# Mutations in an antibody Fv directed at GhoS

The target is GhoS, the endoribonuclease antitoxin of a type V toxin-antitoxin system from Salmonella enterica.

Target sequence: MVHKSIATYVVIFGYSRSLSEVLPMLKVVMSELNFSSVVADQYGIPRELNANTFAVTSTMAVNEIEDLIRIMCLDLPAFELELKIIPVDEYFYEVYR

Starting Fv, numbered sequentially along each chain: VH: QVQLVQSGAEVKKPGSSVKVSCKASGGLYSKLATSWVRQAPGQGLEWMGWISPILGLTNYAQKFQGRVIITADESSNTAYMELNSLKSEDTAVYYCAKGLVRPSWDGSKDLIPLIYIWGQGTMVTVSS VL: DIVLTQTPLSLPVSLGDQASISCRSSQSLLASNGNTYLHWYLQKPGQSPKLLIYKVSNRLSGVPDRFSGSGSGTDFTLKISRVEAEDLGVYFCSQSSSSGTVTFGAGTKLELK

Backbone model:
Amino acid sequence: MVHKSIATYVVIFGYSRSLSEVLPMLKVVMSELNFSSVVADQYGIPRELNANTFAVTSTMAVNEIEDLIRIMCLDLPAFELELKIIPVDEYFYEVYR
Amino acid sequence: QVQLVQSGAEVKKPGSSVKVSCKASGGLYSKLATSWVRQAPGQGLEWMGWISPILGLTNYAQKFQGRVIITADESSNTAYMELNSLKSEDTAVYYCAKGLVRPSWDGSKDLIPLIYIWGQGTMVTVSS
Amino acid sequence: DIVLTQTPLSLPVSLGDQASISCRSSQSLLASNGNTYLHWYLQKPGQSPKLLIYKVSNRLSGVPDRFSGSGSGTDFTLKISRVEAEDLGVYFCSQSSSSGTVTFGAGTKLELK
């Protein structure tokens, strides 16, 4: 029984002293797992996300998405990345309020 | 909820072959490497090999080199493990698992495998 | 090949006890990039293994903080500060080598008395 609908989440990487050093590699990793730099807002309009921000549509829980990202990044030079994962509706509520 | 669903249990005669399938659902895991690990009854875990679609590579444990073939079909999001020339010692539960295998970011030649999400296991019994 | 030796092979406990499981490697697991690719898995009775801790000490989400991993070089330890019934099963250490291989320890069975 599929008991989860597909949901869209926005993943925001926090600024740290190492983010600028790893961001090009991070973009490659996120793209390889089909994270997108573009996501539709609540009006259906495609929005280009900031360089530190990605979107994914998945049936995975937020904690599973976070674990996957941290595992994918296990050999980054600075494994102190901060990240925040929120539903797309919540992300655009903050943007448009 | 990501799931790896493996094909059903099999009973095989010595000298024959078995091919176990592993289908991923949930969308994110299509590009992750698939590892195969077996566990004989009452025994520990034994890594057999992995396939990485991103790298276009396979790697086999030396013990299984020449008898195991690991493949993947990206269109169906399914990986396969075929073990040939079966012996009674090959009686085990065979697990597929998704994880990471990629070159290190520091430009070294190192390939760093990690096993993360496991399938339910497929019992293969080899008896005469 | 890298060999991982786990001790003890069987660890009988009472609920609420602290448990400590050792994993020793035949050679250093410190990679040239400064990382140590030593991981811990739990296989509960009748279940598939599950990753608990990666890179020595990093817990996956949902893993209780009573689990802690430590160690360096060749010597590694998994500790459970207060064993609960859901913690019972077989614990495996595992290494991911620079040659692209994976090895497992033989396992430590955590069981009641």
């Amino acid at each position: 029984m599929v008991h989860k609908s597909i949901a869209t989440y926005v993943v925001i990487f926090g600024y740290s002293r190492s983010l600028s050093e790893v961001l090009p590699m991070l973009k490659v990793v996120m793209s390889e797992l089909n994270f997108s730099s573009v996501v539709a807002d609540q009006y259906g309009i495609p929005r280009e996300l900031n360089a530190n921000t990605f979107a994914v549509t998945s049936t995975m829980a937020v904690n599973e998405i976070e674990d996957l990202i941290r595992i994918m990044c296990l050999d980054l030079p600075a494994f102190e990345l901060e990240l925040k994962i929120i539903p797309v509706d919540e992300y655009f509520y903050e943007v448009y309020r | 909820q990501v799931q790896l669903v493996q094909s059903g249990a099999e009973v095989k005669k010595p000298g024959s072959s078995v091919k176990v399938s592993c289908k991923a659902s949930g969308g994110l895991y299509s590009k992750l490497a698939t590892s195969w690990v077996r566990q004989a009854p009452g025994q520990g875990l034994e890594w057999m090999g992995w396939i990485s679609p991103i790298l276009g590579l396979t790697n086999y444990a030396q013990k299984f080199q020449g008898r195991v073939i690991i493949t993947a079909d990206e269109s169906s999001n399914t990986a396969y493990m075929e073990l040939n020339s079966l012996k009674s010692e090959d009686t085990a539960v065979y697990y597929c698992a998704k994880g990471l295998v990629r070159p290190s970011w520091d430009g070294s030649k190192d390939l760093i495998p990690l096993i993360y999400i496991w399938g339910q296991g497929t019992m293969v019994t080899v008896s005469s | 090949d890298i060999v991982l030796t786990q001790t003890p092979l069987s660890l009988p406990v009472s609920l609420g006890d602290q448990a400590s499981i050792s994993c020793r490697s035949s050679q250093s697991l410190l990679a040239s990039n400064g990382n140590t690719y030593l991981h811990w898995y739990l296989q509960k009775p009748g279940q598939s293994p599950k990753l608990l801790i990666y890179k020595v000490s990093n817990r996956l989400s949902g893993v209780p903080d009573r689990f802690s991993g430590s160690g360096s070089g060749t010597d590694f330890t998994l500790k459970i500060s207060r064993v609960e019934a859901e913690d019972l099963g077989v614990y495996f250490c595992s290494q991911s080598s620079s040659s692209g291989t994976v090895t497992f320890g033989a396992g430590t069975k955590l069981e009641l008395k």

All structures and outcomes described here are computed predictions, and none has been tested by experiment.

Design 1. The Fv carrying heavy-chain L28I/I54L is predicted to match the starting design, the first incumbent, in binding the target. In CDR-H1, L28 rests against a hydrophobic patch formed by target F35, V56, M60 and L68. Isoleucine, which branches closer to the backbone, keeps only the contact with L68, at no apparent cost. In CDR-H2, leucine at position 54 lies against target E32 just as isoleucine does. Neither mutation is kept.

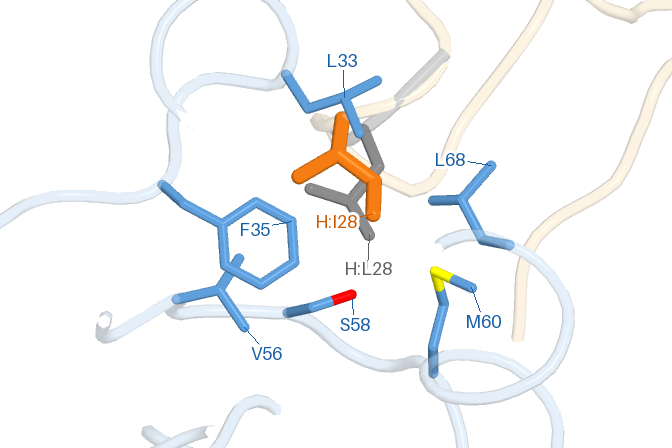
Heavy-chain L28I near target F35, V56, M60 and L68, with the old side chain in gray, the new one in orange and target residues in blue. Throughout, dashed lines are the polar contacts of just the one model drawn; some don't hold up in repeat predictions, and the text doesn't count them.

Design 2. Relative to the incumbent, heavy-chain L28F makes the predicted interaction neither stronger nor weaker. The phenyl ring retains target M60 and L68 and exchanges F35 and V56 for L33. The patch seems able to accommodate a larger hydrophobic side chain without rewarding it, and leucine stays.

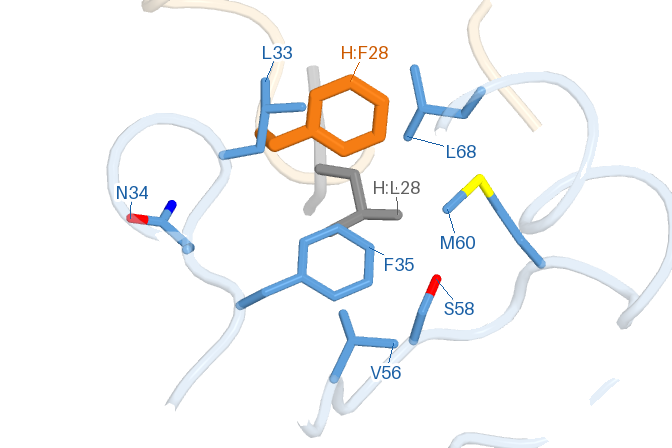
Heavy-chain L28F with target L33, F35, V56, M60 and L68.

Design 3. Modelled binding by the heavy-chain L32R variant trails that of the incumbent. This CDR-H1 leucine touches target L68, whereas arginine lies against target M72. Elsewhere, heavy-chain Y29 loses target M60, and heavy-chain R102 gains a hydrogen bond to the M72 backbone. A charged group is probably a poor partner for this nonpolar surface, and the mutation is dropped.

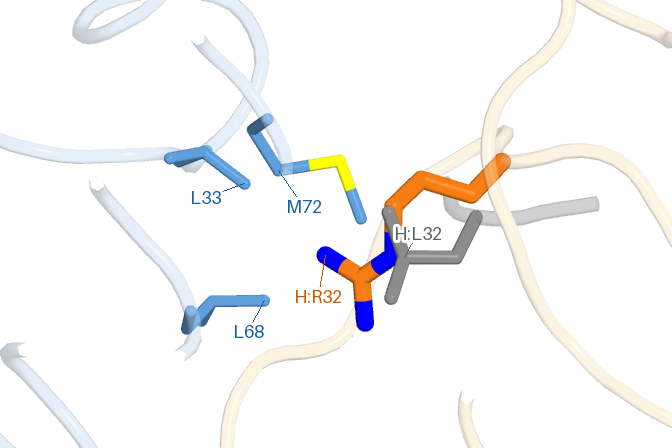
Heavy-chain L32R beside target L33, L68 and M72.

Design 4. Introducing heavy-chain P103L/I115P is expected to raise binding. Both positions lie in CDR-H3: residue 103 only grazes target D75 before and after, and residue 115 makes no lasting contact in either form. The added contact is between heavy-chain W105 and target V28. Because proline restricts the backbone, removing one and adding another may change how the loop presents its tryptophan, although the effects of the two mutations cannot be separated. Both pass into the new incumbent.

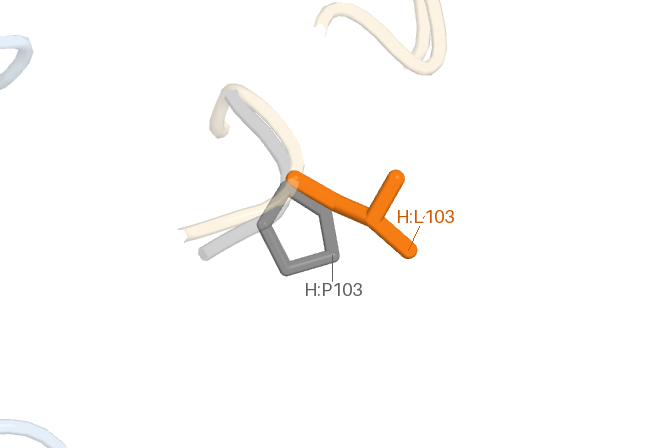
Heavy-chain P103L, with no target residue near enough to draw.

Design 5. The predicted consequence of heavy-chain I54L/light-chain A31H is weakened binding. Heavy-chain residue 54 still meets target E32, and light-chain residue 31, in CDR-L1, has no stable hold on the target as either alanine or histidine. The losses occur elsewhere: heavy-chain L28 parts from target M60 and L68, and light-chain Y54 from target I71. Reduced hydrophobic packing may explain the decline, but it cannot be assigned to either mutation. Both are discarded.

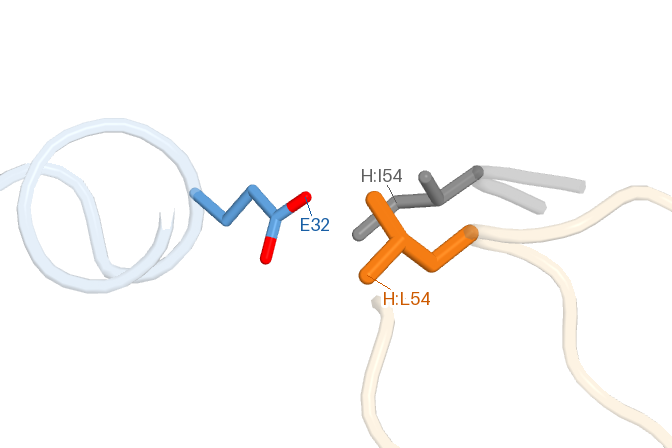
Heavy-chain I54L next to target E32.

Design 6. The heavy-chain R102Y variant is predicted to bind the target less well. In the incumbent, this CDR-H3 arginine forms salt bridges with target E32 and D75 and a hydrogen bond to the backbone of target M72. Tyrosine is uncharged and merely brushes M72. Neighboring contacts shift too, with heavy-chain W105 trading target V28 for V22 and heavy-chain L100 losing target L74. Gains such as a hydrogen bond from light-chain N35 to the target D75 backbone apparently fail to replace the charge pairing. Arginine is retained.

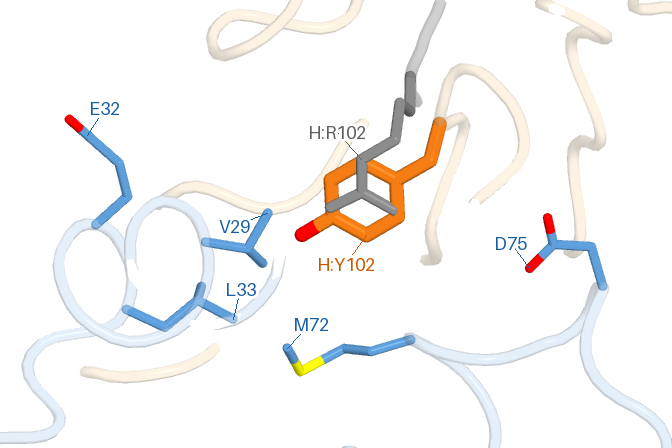
Heavy-chain R102Y among target V29, E32, L33, M72 and D75.

Design 7. Carrying heavy-chain W105R, the Fv matches the incumbent in computed binding. The CDR-H3 tryptophan spreads over target M25, V28, V29, D75 and L76 and hydrogen-bonds to D75. Arginine keeps the packing against M25 and engages D75 through a salt bridge and a backbone hydrogen bond, while several surrounding contacts rearrange. Electrostatic attraction plausibly offsets the lost nonpolar contact at a site that offers both. With no net gain, tryptophan stays.

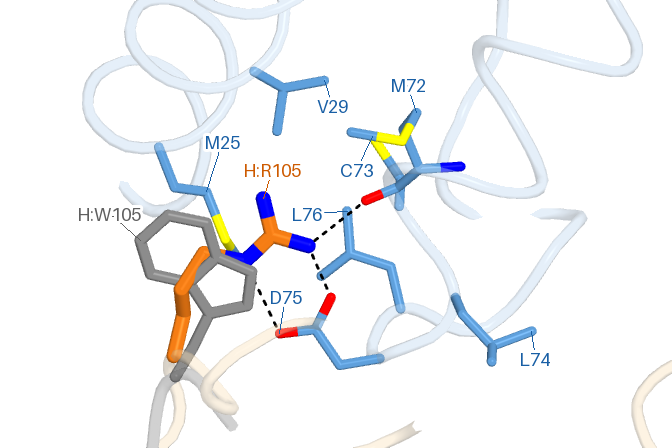
Heavy-chain W105R with target M25, V29, D75 and L76.

Design 8. Heavy-chain L28I, now on its own, leaves the predicted interaction about as strong as the incumbent's. Here leucine contacts target M60 and L68, and isoleucine contacts V56 and L68. The backbone of heavy-chain G26 gains a hydrogen bond to target T59, while heavy-chain W105 loses its bond to target D75. These exchanges appear to balance, and the mutation is not adopted.

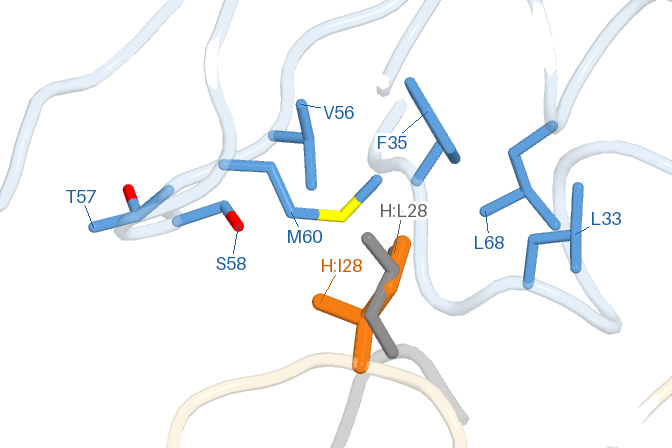
Heavy-chain L28I amid target F35, V56, S58, M60 and L68.

Design 9. Predicted binding by the heavy-chain S30D variant surpasses that of the incumbent. The CDR-H1 serine makes only glancing contact with target N34, and aspartate has no persistent partner on the target. The one gain is in the other chain, where light-chain Y54 meets target L74. The contacts do not readily explain the improvement. S30D joins P103L/I115P in the incumbent.

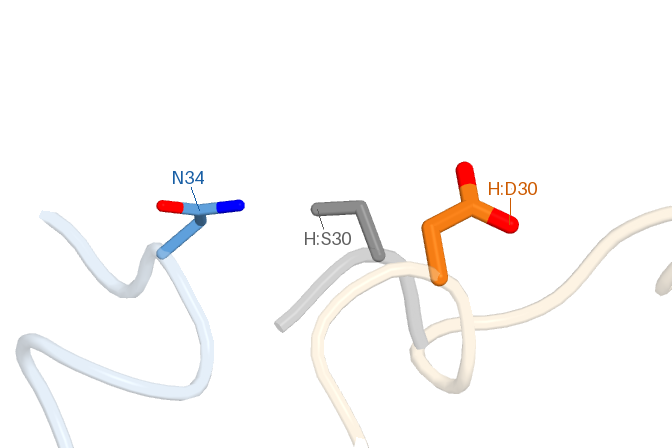
Heavy-chain S30D near target N34.

Design 10. Introducing heavy-chain R102L/light-chain S61N lowers modelled binding. Leucine at 102 rests on target M72 but can form neither the salt bridge to target E32 nor the hydrogen bond to the M72 backbone. In CDR-L2, asparagine at 61 still hydrogen-bonds to target N63 and D67, as serine does, though it now reaches N63 at the backbone. Heavy-chain L32, L100 and Y116 also lose hydrophobic contacts, while new hydrogen bonds form to target D75. Loss of the arginine is a plausible cause in view of design 6, but this pair does not isolate it. Neither mutation is kept.

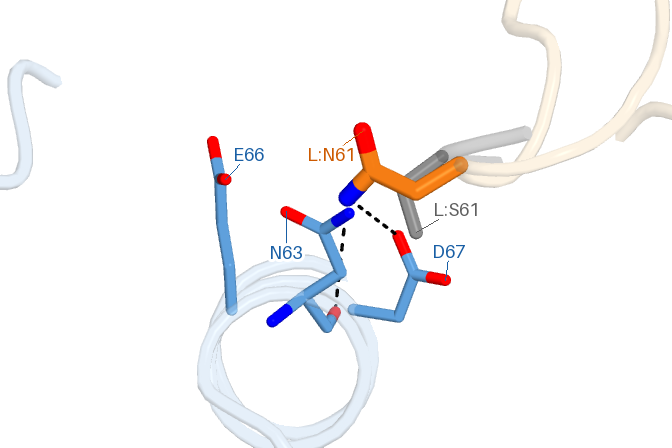
Light-chain S61N with target N63, E66 and D67.

Design 11. The light-chain S61R variant is predicted to bind far worse than the incumbent. Serine sits close against target N63, hydrogen-bonding to it and to target D67, with a backbone hydrogen bond to D67 as well. Arginine replaces this network with a salt bridge to D67, and the adjacent light-chain L60 comes away from target D67 and I71. The long side chain probably prevents close approach, so that even a complementary charge is a poor exchange. Serine remains.

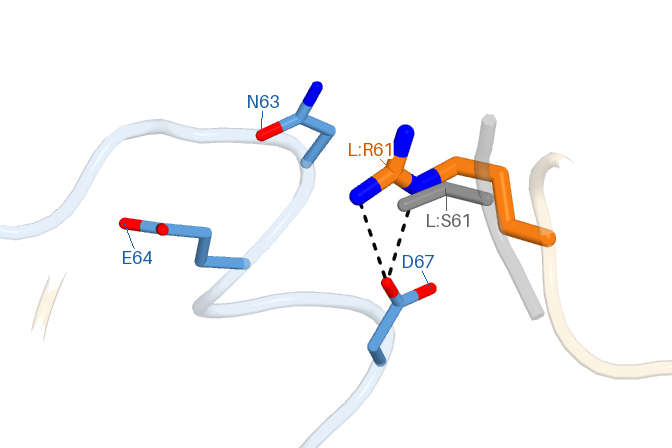
Light-chain S61R beside target N63, E64 and D67.

Design 12. With heavy-chain L28I placed in the background that includes S30D, the Fv underperforms the incumbent in predicted binding. Leucine now spans target F35, V56, S58, M60 and L68, and isoleucine gives up F35 and S58. The mutation may cost more once leucine is seated this fully. That inference is tentative, since design 1 also sheds contacts here without penalty. Leucine is retained.

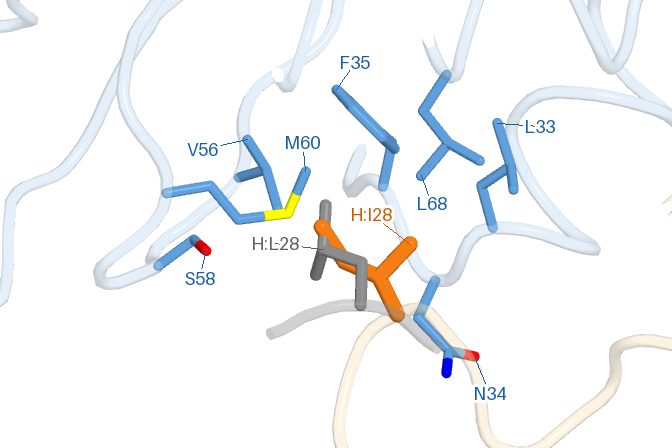
Heavy-chain L28I with target N34, F35, V56, S58, M60 and L68.

Design 13. Relative to the incumbent, heavy-chain D110R neither strengthens nor weakens the computed interaction. This CDR-H3 position makes no sustained contact with the target in either form, which probably explains why it tolerates a reversal of charge. The incumbent stands.

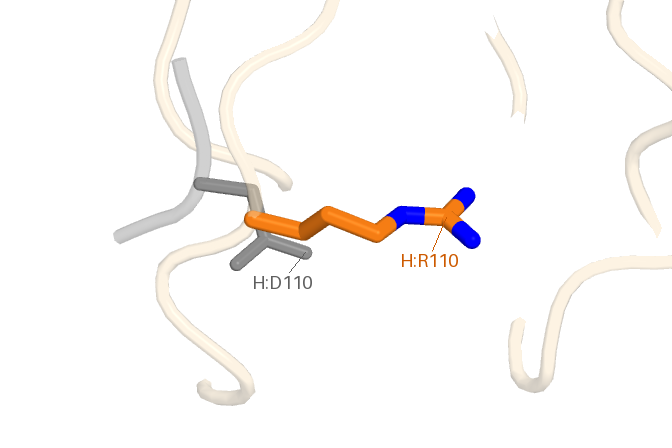
Heavy-chain D110R, with no target residue within drawing range.

Design 14. Expected binding by the heavy-chain L100I variant resembles that of the incumbent. The CDR-H3 leucine lies against target M72 and L74, and isoleucine keeps both while adding I71. Heavy-chain R102 picks up contact with target D75, and light-chain Y54 loses target L74. Either aliphatic isomer seems to suit this surface, and the mutation is not carried forward.

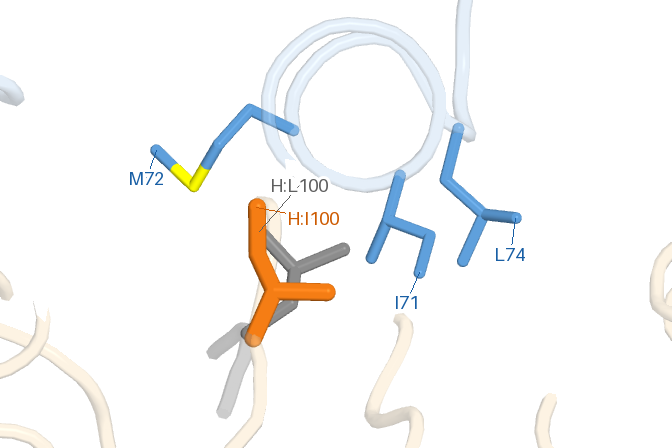
Heavy-chain L100I against target I71, M72 and L74.

Design 15. Introducing heavy-chain P113V is predicted to raise binding. Neither proline nor valine at this CDR-H3 position holds a stable contact with the target, and the only change elsewhere is that light-chain Y54 loses target L74. The contacts therefore leave the gain unexplained, although releasing the proline constraint may let the loop settle more favorably. The mutation is kept.

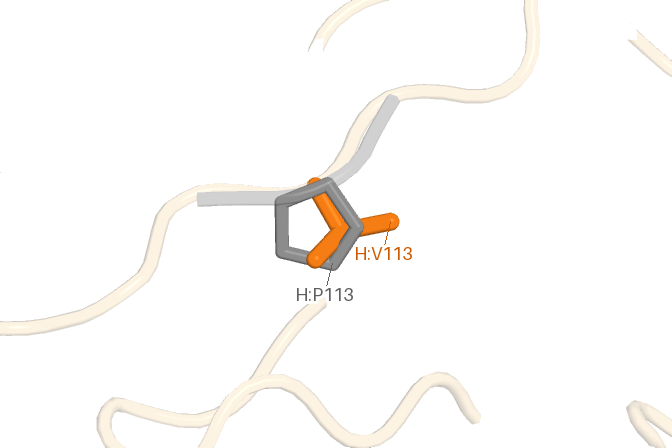
Heavy-chain P113V, with no target residue close enough to appear.

The best design overall is design 15, which carries heavy-chain S30D/P103L/P113V/I115P and an unchanged light chain. It is predicted to bind far better than the starting Fv, and its interface is modelled with confidence.

Final sequence: VH: QVQLVQSGAEVKKPGSSVKVSCKASGGLYDKLATSWVRQAPGQGLEWMGWISPILGLTNYAQKFQGRVIITADESSNTAYMELNSLKSEDTAVYYCAKGLVRLSWDGSKDLIVLPYIWGQGTMVTVSS VL: DIVLTQTPLSLPVSLGDQASISCRSSQSLLASNGNTYLHWYLQKPGQSPKLLIYKVSNRLSGVPDRFSGSGSGTDFTLKISRVEAEDLGVYFCSQSSSSGTVTFGAGTKLELK

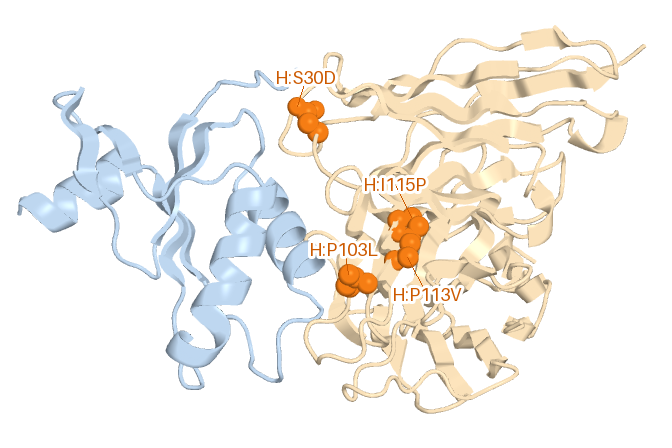
The final complex, with the target in pale blue, the binder in pale orange and the side chains that differ from the start as orange spheres.

The predictions favor a binder that covers the nonpolar surface around target L68, I71, M72 and L74 with aliphatic and aromatic side chains. Heavy-chain Y29, L32, L100, L114 and Y116 and light-chain Y37, Y54 and L60 supply them, while light-chain K55 hydrogen-bonds to the target L74 backbone. Heavy-chain L28 extends the cover to target F35, V56 and M60, and neither isoleucine nor phenylalanine improves on it. Heavy-chain position 105 accepts either tryptophan, for packing around target M25, or arginine, for pairing with target D75.

Among polar residues, the predictions favor arginine at heavy-chain 102, opposite target E32, and a small hydrogen-bonding serine at light-chain 61, against target N63 and D67. They disfavor replacing that arginine with tyrosine, or placing arginine at heavy-chain 32 or, above all, light-chain 61. The predicted gains all come from positions with little or no direct contact, which suggests preserving the contact residues and varying the loop positions around them, particularly the placement of prolines in CDR-H3.